An arginine on a loop of RuvC stands out at this binding site, a long, positively charged side chain beside a largely hydrophobic helical surface. RuvC, here from the Parcubacteria group, is an enzyme that cuts DNA crossover junctions, and our binder is a nanobody. Every structure and outcome below is a model's prediction, untested at the bench.

Target: MTILGIDPGTTRLGYAVVGGTRQHPVLLESGVIGNVRLAPAARLKAIYTELTLILSSAKPDAVAVEKVFFSKNTKTAMSIAEARGVILLTAAMAGHRVYEYAPQEIKIALTGIGNAGKAQVAGMVSALLHLTKPTYWDDESDAMAIAITGLVLEHDTNYKRSSV

Starting nanobody: EVQLQASGGGLVQAGGSLRLSCAASRSLSDFVVMGWYRQAPGKQRELVASITYFGSTNYPDSVKGRFAISRDNAENTVYLQMNSLKPEDTAVYYCNTIDFSMNDFWGQGTQVTVSS

A model of the two together, with the target as the first chain:
Amino acid sequence: MTILGIDPGTTRLGYAVVGGTRQHPVLLESGVIGNVRLAPAARLKAIYTELTLILSSAKPDAVAVEKVFFSKNTKTAMSIAEARGVILLTAAMAGHRVYEYAPQEIKIALTGIGNAGKAQVAGMVSALLHLTKPTYWDDESDAMAIAITGLVLEHDTNYKRSSV
Amino acid sequence: EVQLQASGGGLVQAGGSLRLSCAASRSLSDFVVMGWYRQAPGKQRELVASITYFGSTNYPDSVKGRFAISRDNAENTVYLQMNSLKPEDTAVYYCNTIDFSMNDFWGQGTQVTVSS
């Protein structure tokens, strides 16, 4: 099972393609897309174009994104919402299922702690994927966590059945 | 429906040890995380120990090095080994699980009382 995780951050949009099993996830690809220096419409077009290429090459079984909760209507919040809209539309047009996860769900899936710190989540990502820690992985770490969450929570639907 | 049966509580002298058990009505492979919480009178419930489906464990500083969580998949049971007990460990201890759909399940508590 292969999951494309996407973190629609304000500066760069991180992505990671994770395969393997719930017990043994494997990083297949990662990177950043969506140059923030572009004008807003050009940035959204770049996200669409680059994401379409990733989907066509990686052919994931699903796309996973983080749910975003804003307490206020800021310019940054609107920019993130626009990028998320492009991500959802692009995945839908390519026929991919999309899963959305709350930050708490991602933290539980990675660490078992619903209020885990950012460093604790990143540490578990590195341990599970057997990463060395190059500096360029920081922007992609959140996308890897999202992809692992999708792999963990959606891999085996048989565990969701209850006895009658 | 998941039932969790916590047991092993009791009265113990300070410095002593106790092992709590939590028997699940389902396979432990159904859960993303299993854990123990405690609540003393007049205090908020707090995490004591957790173990994830891939075996990673977590403890707050107040019990780290003294408590150990483990599991027995064949018996569908989660354990909390409590060593070097202090009077401040006196509380009702609750077993908790979260499944892969993020449903939260709680056992009935078991009283632990540590006397000086």

Numbering is sequential along each chain, with no antibody scheme, making that target arginine R22. Each mutant is built on and compared with the template, the best design so far.

## Mutant 1: V32R, M102F

The binder's V32, in CDR1, grazes target I108, A109 and V152, while M102, in CDR3, rests against E105, I108 and L153. Benchmarked against the template, this mutant ranks far lower for predicted binding. No reliable pose emerges. Arginine's charge may suit this hydrophobic patch poorly, but neither mutation is isolated.

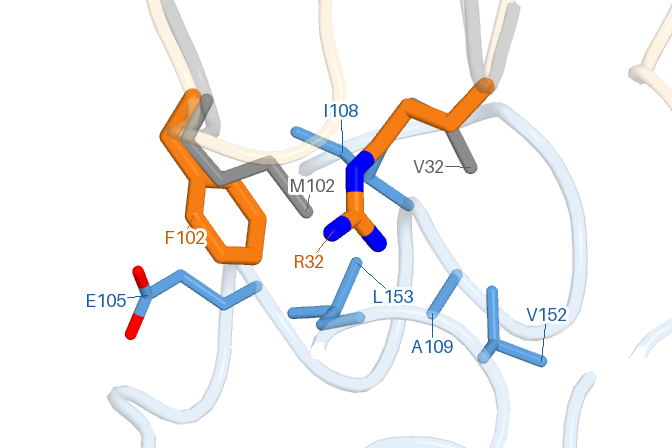
V32R and M102F overlaid on the earlier pose near target E105, I108 and L153, with old side chains gray, new ones orange and target residues blue. Dashes in these pictures mark polar contacts in a single prediction; a bond that most other predictions lack is treated as absent in the text.

## Mutant 2: N58T

In CDR2, N58 contacts target I113. Our screen predicts essentially unchanged binding for N58T. Threonine keeps that contact and hydrogen-bonds to the backbone of target T111, apparently an even trade. The template keeps N58.

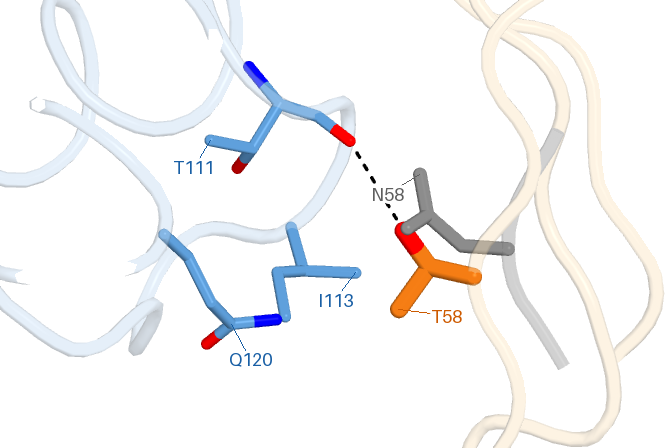
N58T beside target T111 and I113.

## Mutant 3: V32L

This time V32, with its glancing contacts, changes alone. The computed verdict on V32L: a gain. Leucine settles against target I108 and A109, probably because its extra carbon reaches a surface valine only brushes. This becomes the template.

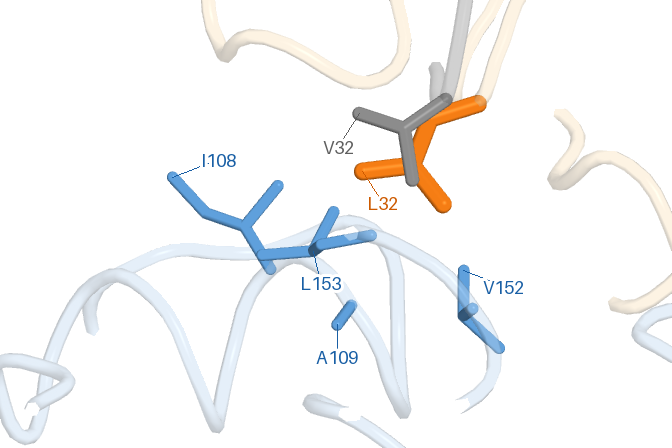
V32L with target I108, A109, V152 and L153.

## Mutant 4: D30Y, V33F, F54D

In CDR1, D30 skims target Y159 and V33 sits against G112; in CDR2, F54 contacts L128. In two words, the prediction is much worse. The model cannot place the binder confidently. Aspartate beside a leucine, or a ring crowding the glycine, could be responsible.

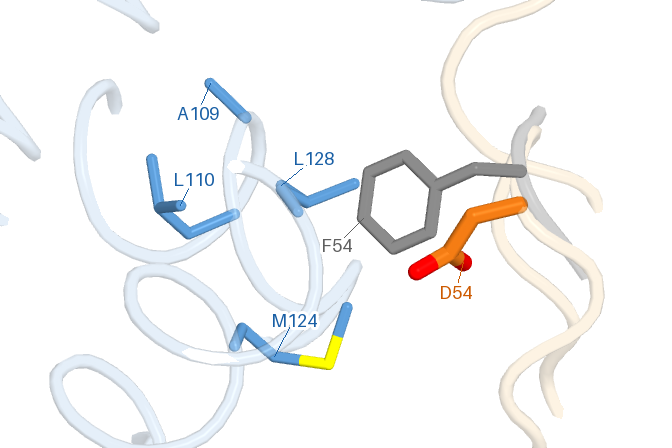
F54D near target L110, M124 and L128.

## Mutant 5: Y53L

The binder's Y53 touches target R22 and V152 and hydrogen-bonds to the R22 backbone. Against the template, Y53L ranks higher for predicted binding. Leucine gives up the hydrogen bond but lies against R22 and Q23, and the neighboring F54 now reaches Q23 too. A closer fit to this loop may be the reason. Y53L is carried forward.

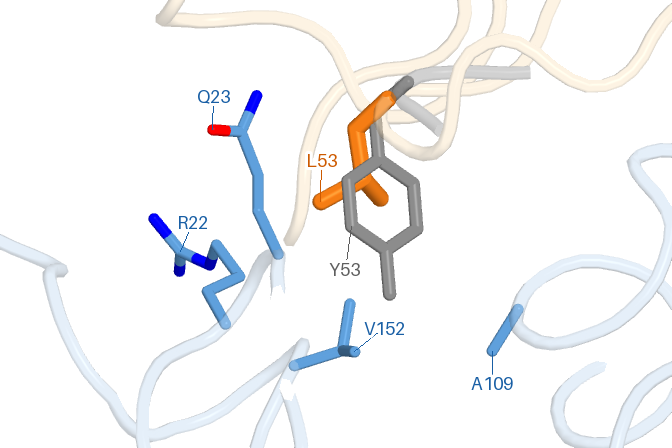
Y53L with target R22, Q23 and V152.

## Mutant 6: L32Y, F54L, F100L

L32 covers target I108 and A109, F54 touches Q23, L128 and V152, and CDR3's F100 meets R22 and V152. The screen predicts sharply weaker binding. No convincing pose remains to show which reshaped contact matters.

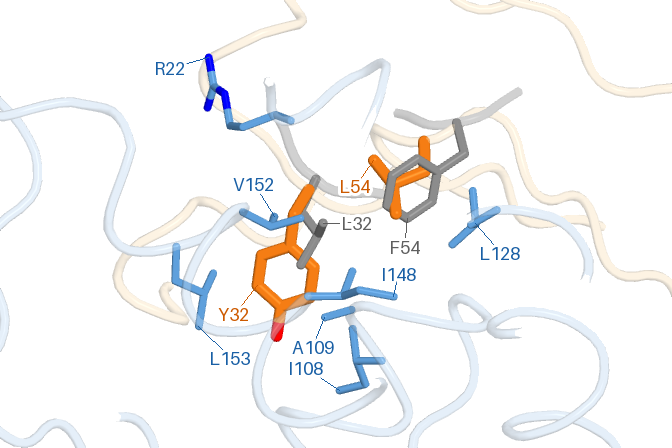
L32Y and F54L near target I108, A109, L128 and V152.

## Mutant 7: L53Y, F54L

L53 lies along target R22 and Q23, while F54 spans Q23, L128 and V152. The modelled verdict: neutral. Tyrosine recovers its backbone hydrogen bond, and L54 keeps only Q23. Elsewhere, binder I98 gains target I108 and binder S56 loses M124. These shifts may cancel, and the template stands.

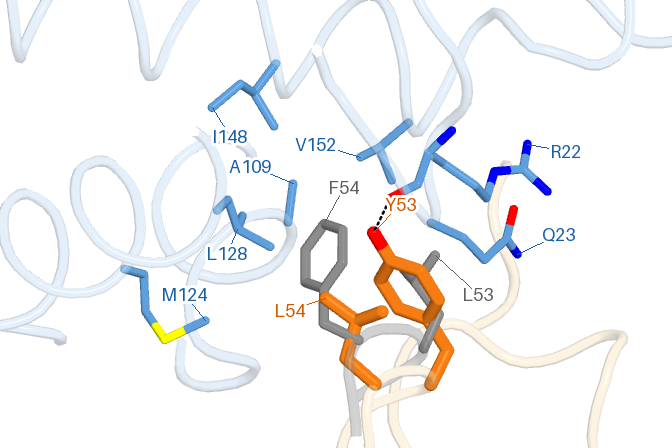
L53Y and F54L with target R22, Q23, L128 and V152.

## Mutant 8: F100W

The ring of F100 leans on target R22 and V152. Summed up briefly, F100W is predicted to be much worse. It yields no trustworthy pose, suggesting that the larger double ring does not fit.

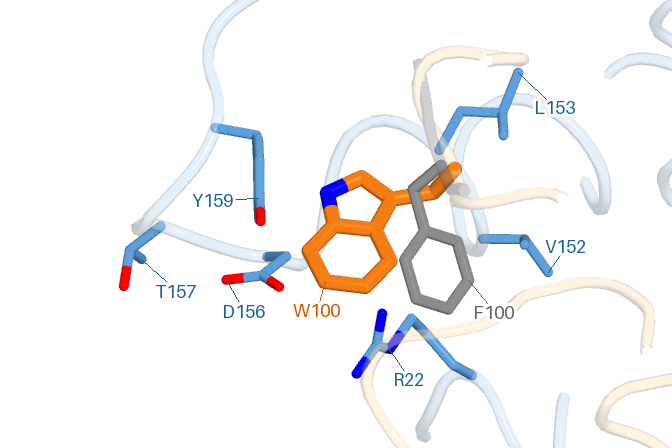
F100W near target R22, V152 and L153.

## Mutant 9: D30S, S56F

D30 now has no lasting target contact, and S56, in CDR2, touches target M124. Set against the template, the pair ranks higher for predicted binding. S30 just brushes Y159, while F56 rests on M124. Aromatic rings pair well with methionine, a plausible explanation, though losing the charge at 30 could also contribute. Both mutations enter the template.

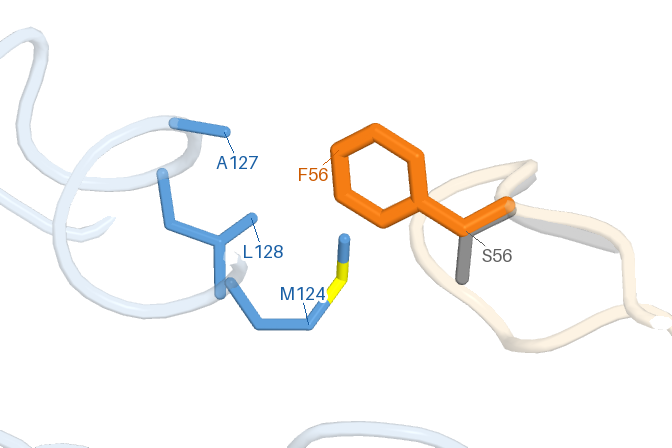
S56F beside target M124, A127 and L128.

## Mutant 10: L53E

L53 still nestles against target R22 and Q23. In our screen, L53E is predicted to weaken binding greatly. Glutamate forms a salt bridge with R22 and a hydrogen bond to Q23, yet binder F54 loses its Q23 contact. The new bonds may not repay the cost of stripping water from a charge.

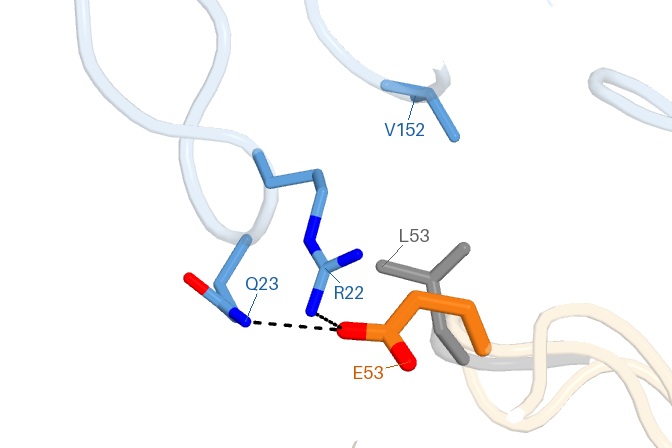
L53E with target R22, Q23 and V152.

## Mutant 11: R26Y, L32V, F56W

CDR1's R26 hydrogen-bonds to target Y159, L32 contacts I108 and A109, and F56 sits on M124. The computed verdict: a heavy loss. Y26 has no stable partner and V32 only grazes its patch, while W56 keeps M124. Undoing the earlier leucine gain probably contributes, despite added contacts from binder T52 and I98.

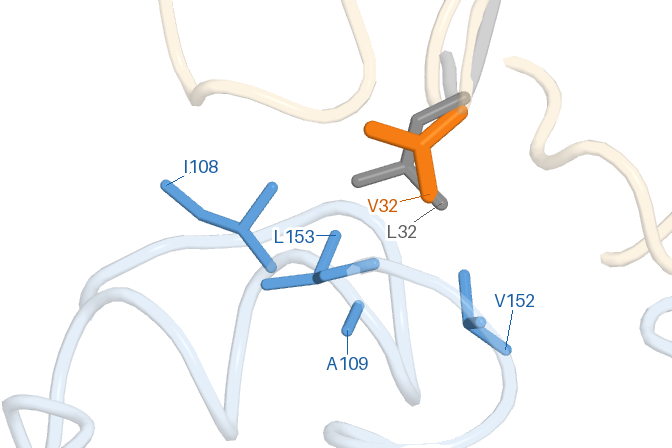
L32V facing target I108, A109 and V152.

## Mutant 12: F100D, S101F, M102F

In CDR3, F100 touches target R22 and V152, S101 has no regular partner, and M102 meets E105, I108 and L153. In a word, the prediction is better.

D100 forms a salt bridge with R22, touches L153 and makes a backbone hydrogen bond with R161. F101 lies against K160, and F102 keeps methionine's partners. In CDR1, S29 gains a backbone hydrogen bond with R22, and L32 shifts from I108 and A109 to L153. Charge pairing and added aromatic surface may both help, so the credit stays with the trio. All three join the template.

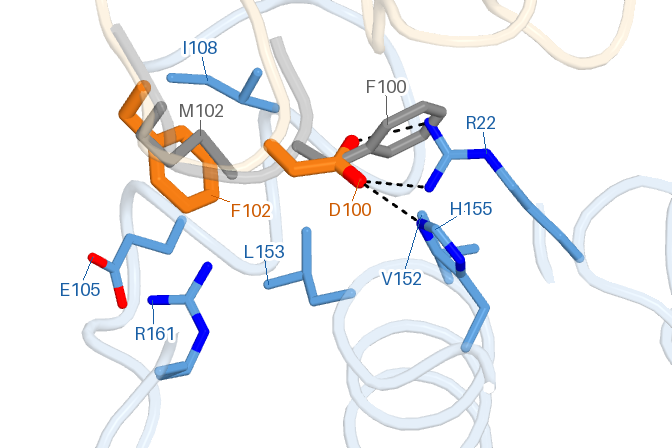
F100D and M102F with target R22, E105, I108, L153 and R161.

## Mutant 13: T52S, F101N, F102R

CDR2's T52 contacts target T111, F101 contacts K160, and F102 covers E105, I108 and L153. Compared with the template, this mutant ranks far lower for predicted binding. S52 and N101 retain their partners. R102 forms a salt bridge with E105 but abandons I108 and L153, and binder D100 loses its R161 bond. Lost hydrophobic packing is a likely cost.

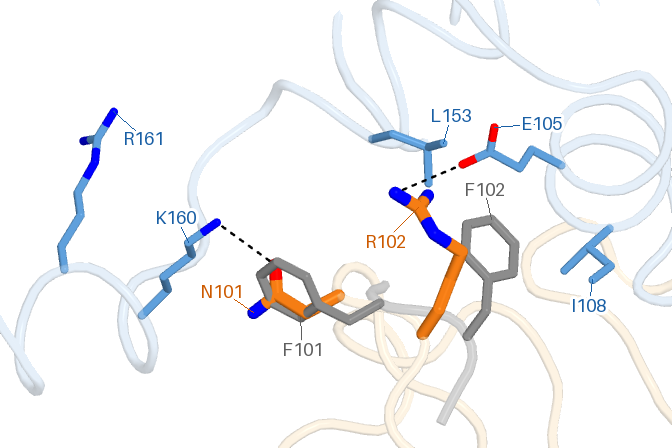
F101N and F102R near target E105, I108, L153 and K160.

## Mutant 14: S30W, F101E

S30 skims target R22, and F101 lies along K160. The screen predicts much weaker binding. W30 still only skims R22. E101 makes no salt bridge with K160, merely brushing Y159, and binder D100 loses L153 and R161. The ring at 101 may help hold CDR3 in place, though S30W could share the blame.

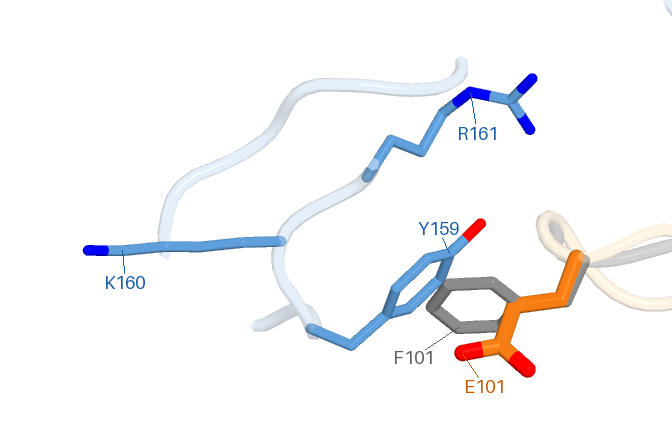
F101E near target Y159, K160 and R161.

## Mutant 15: F31R, T52N

CDR1's F31 only grazes target R22, while T52 rests on T111. The modelled verdict: a loss. R31 also grazes R22, and N52 trades T111 for a hydrogen bond to the L110 backbone. Binder F101 loses K160, and the backbone bond with R22 passes from S29 to S30. Either mutation could be responsible.

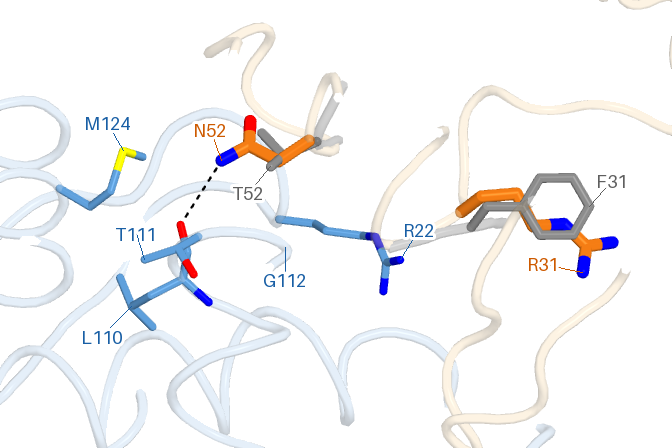
F31R and T52N with target R22, L110 and T111.

## Mutant 16: F31R

Now F31, with its faint touch on target R22, changes alone. My one-word summary of the prediction is worse. R31 makes no persistent contact, yet the S29-to-S30 shift and the lost K160 contact both recur, so neither needs T52N. Phenylalanine may support the binder's loops, or the added positive charge may be unwelcome near R22.

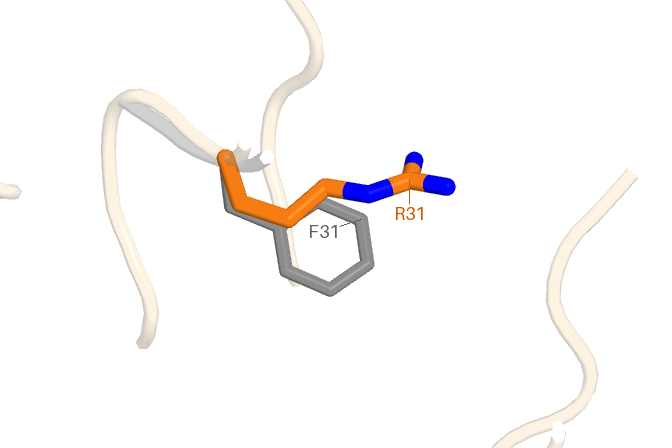
F31R, with no target residue close enough to draw.

## The resulting design

The best design is mutant 12, carrying D30S, V32L, Y53L, S56F, F100D, S101F and M102F. It is predicted to bind far better than the starting nanobody, with a confidently modelled interface.

Final sequence: EVQLQASGGGLVQAGGSLRLSCAASRSLSSFLVMGWYRQAPGKQRELVASITLFGFTNYPDSVKGRFAISRDNAENTVYLQMNSLKPEDTAVYYCNTIDDFFNDFWGQGTQVTVSS

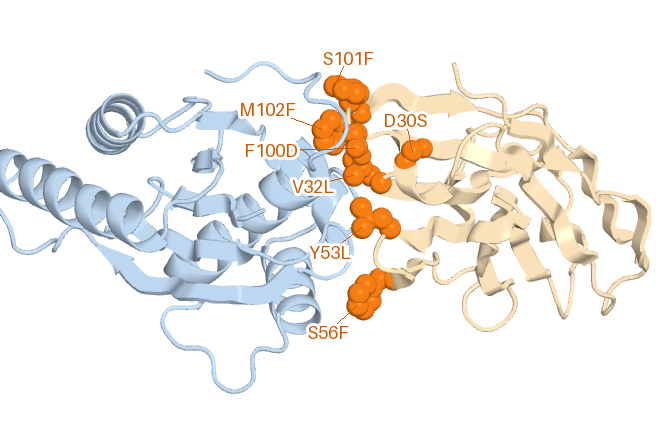
The final complex, with the target pale blue, the binder pale orange and side chains that differ from the start as orange spheres.

## What this target wants

The predictions favor hydrophobic side chains across the helices: binder L32 on target L153, I98 on I108, F54 on L128 and V152, F56 on M124, and F102 on I108 and L153. Along the target's loops, they favor L53 against R22 and Q23 and F101 against K160. Binder V33, T52 and N58 line the stretch from T111 to I113, with threonine equally acceptable at 58.

The favored charge is aspartate at binder position 100, paired with target R22, though it appears only alongside F101 and F102. A salt bridge alone is no guarantee: mutants with E53 or R102 form one and still fall far behind in predicted binding. The predictions also argue against tryptophan at 100 and arginine at 31 and, less directly, against charges at 32, 54 or 101.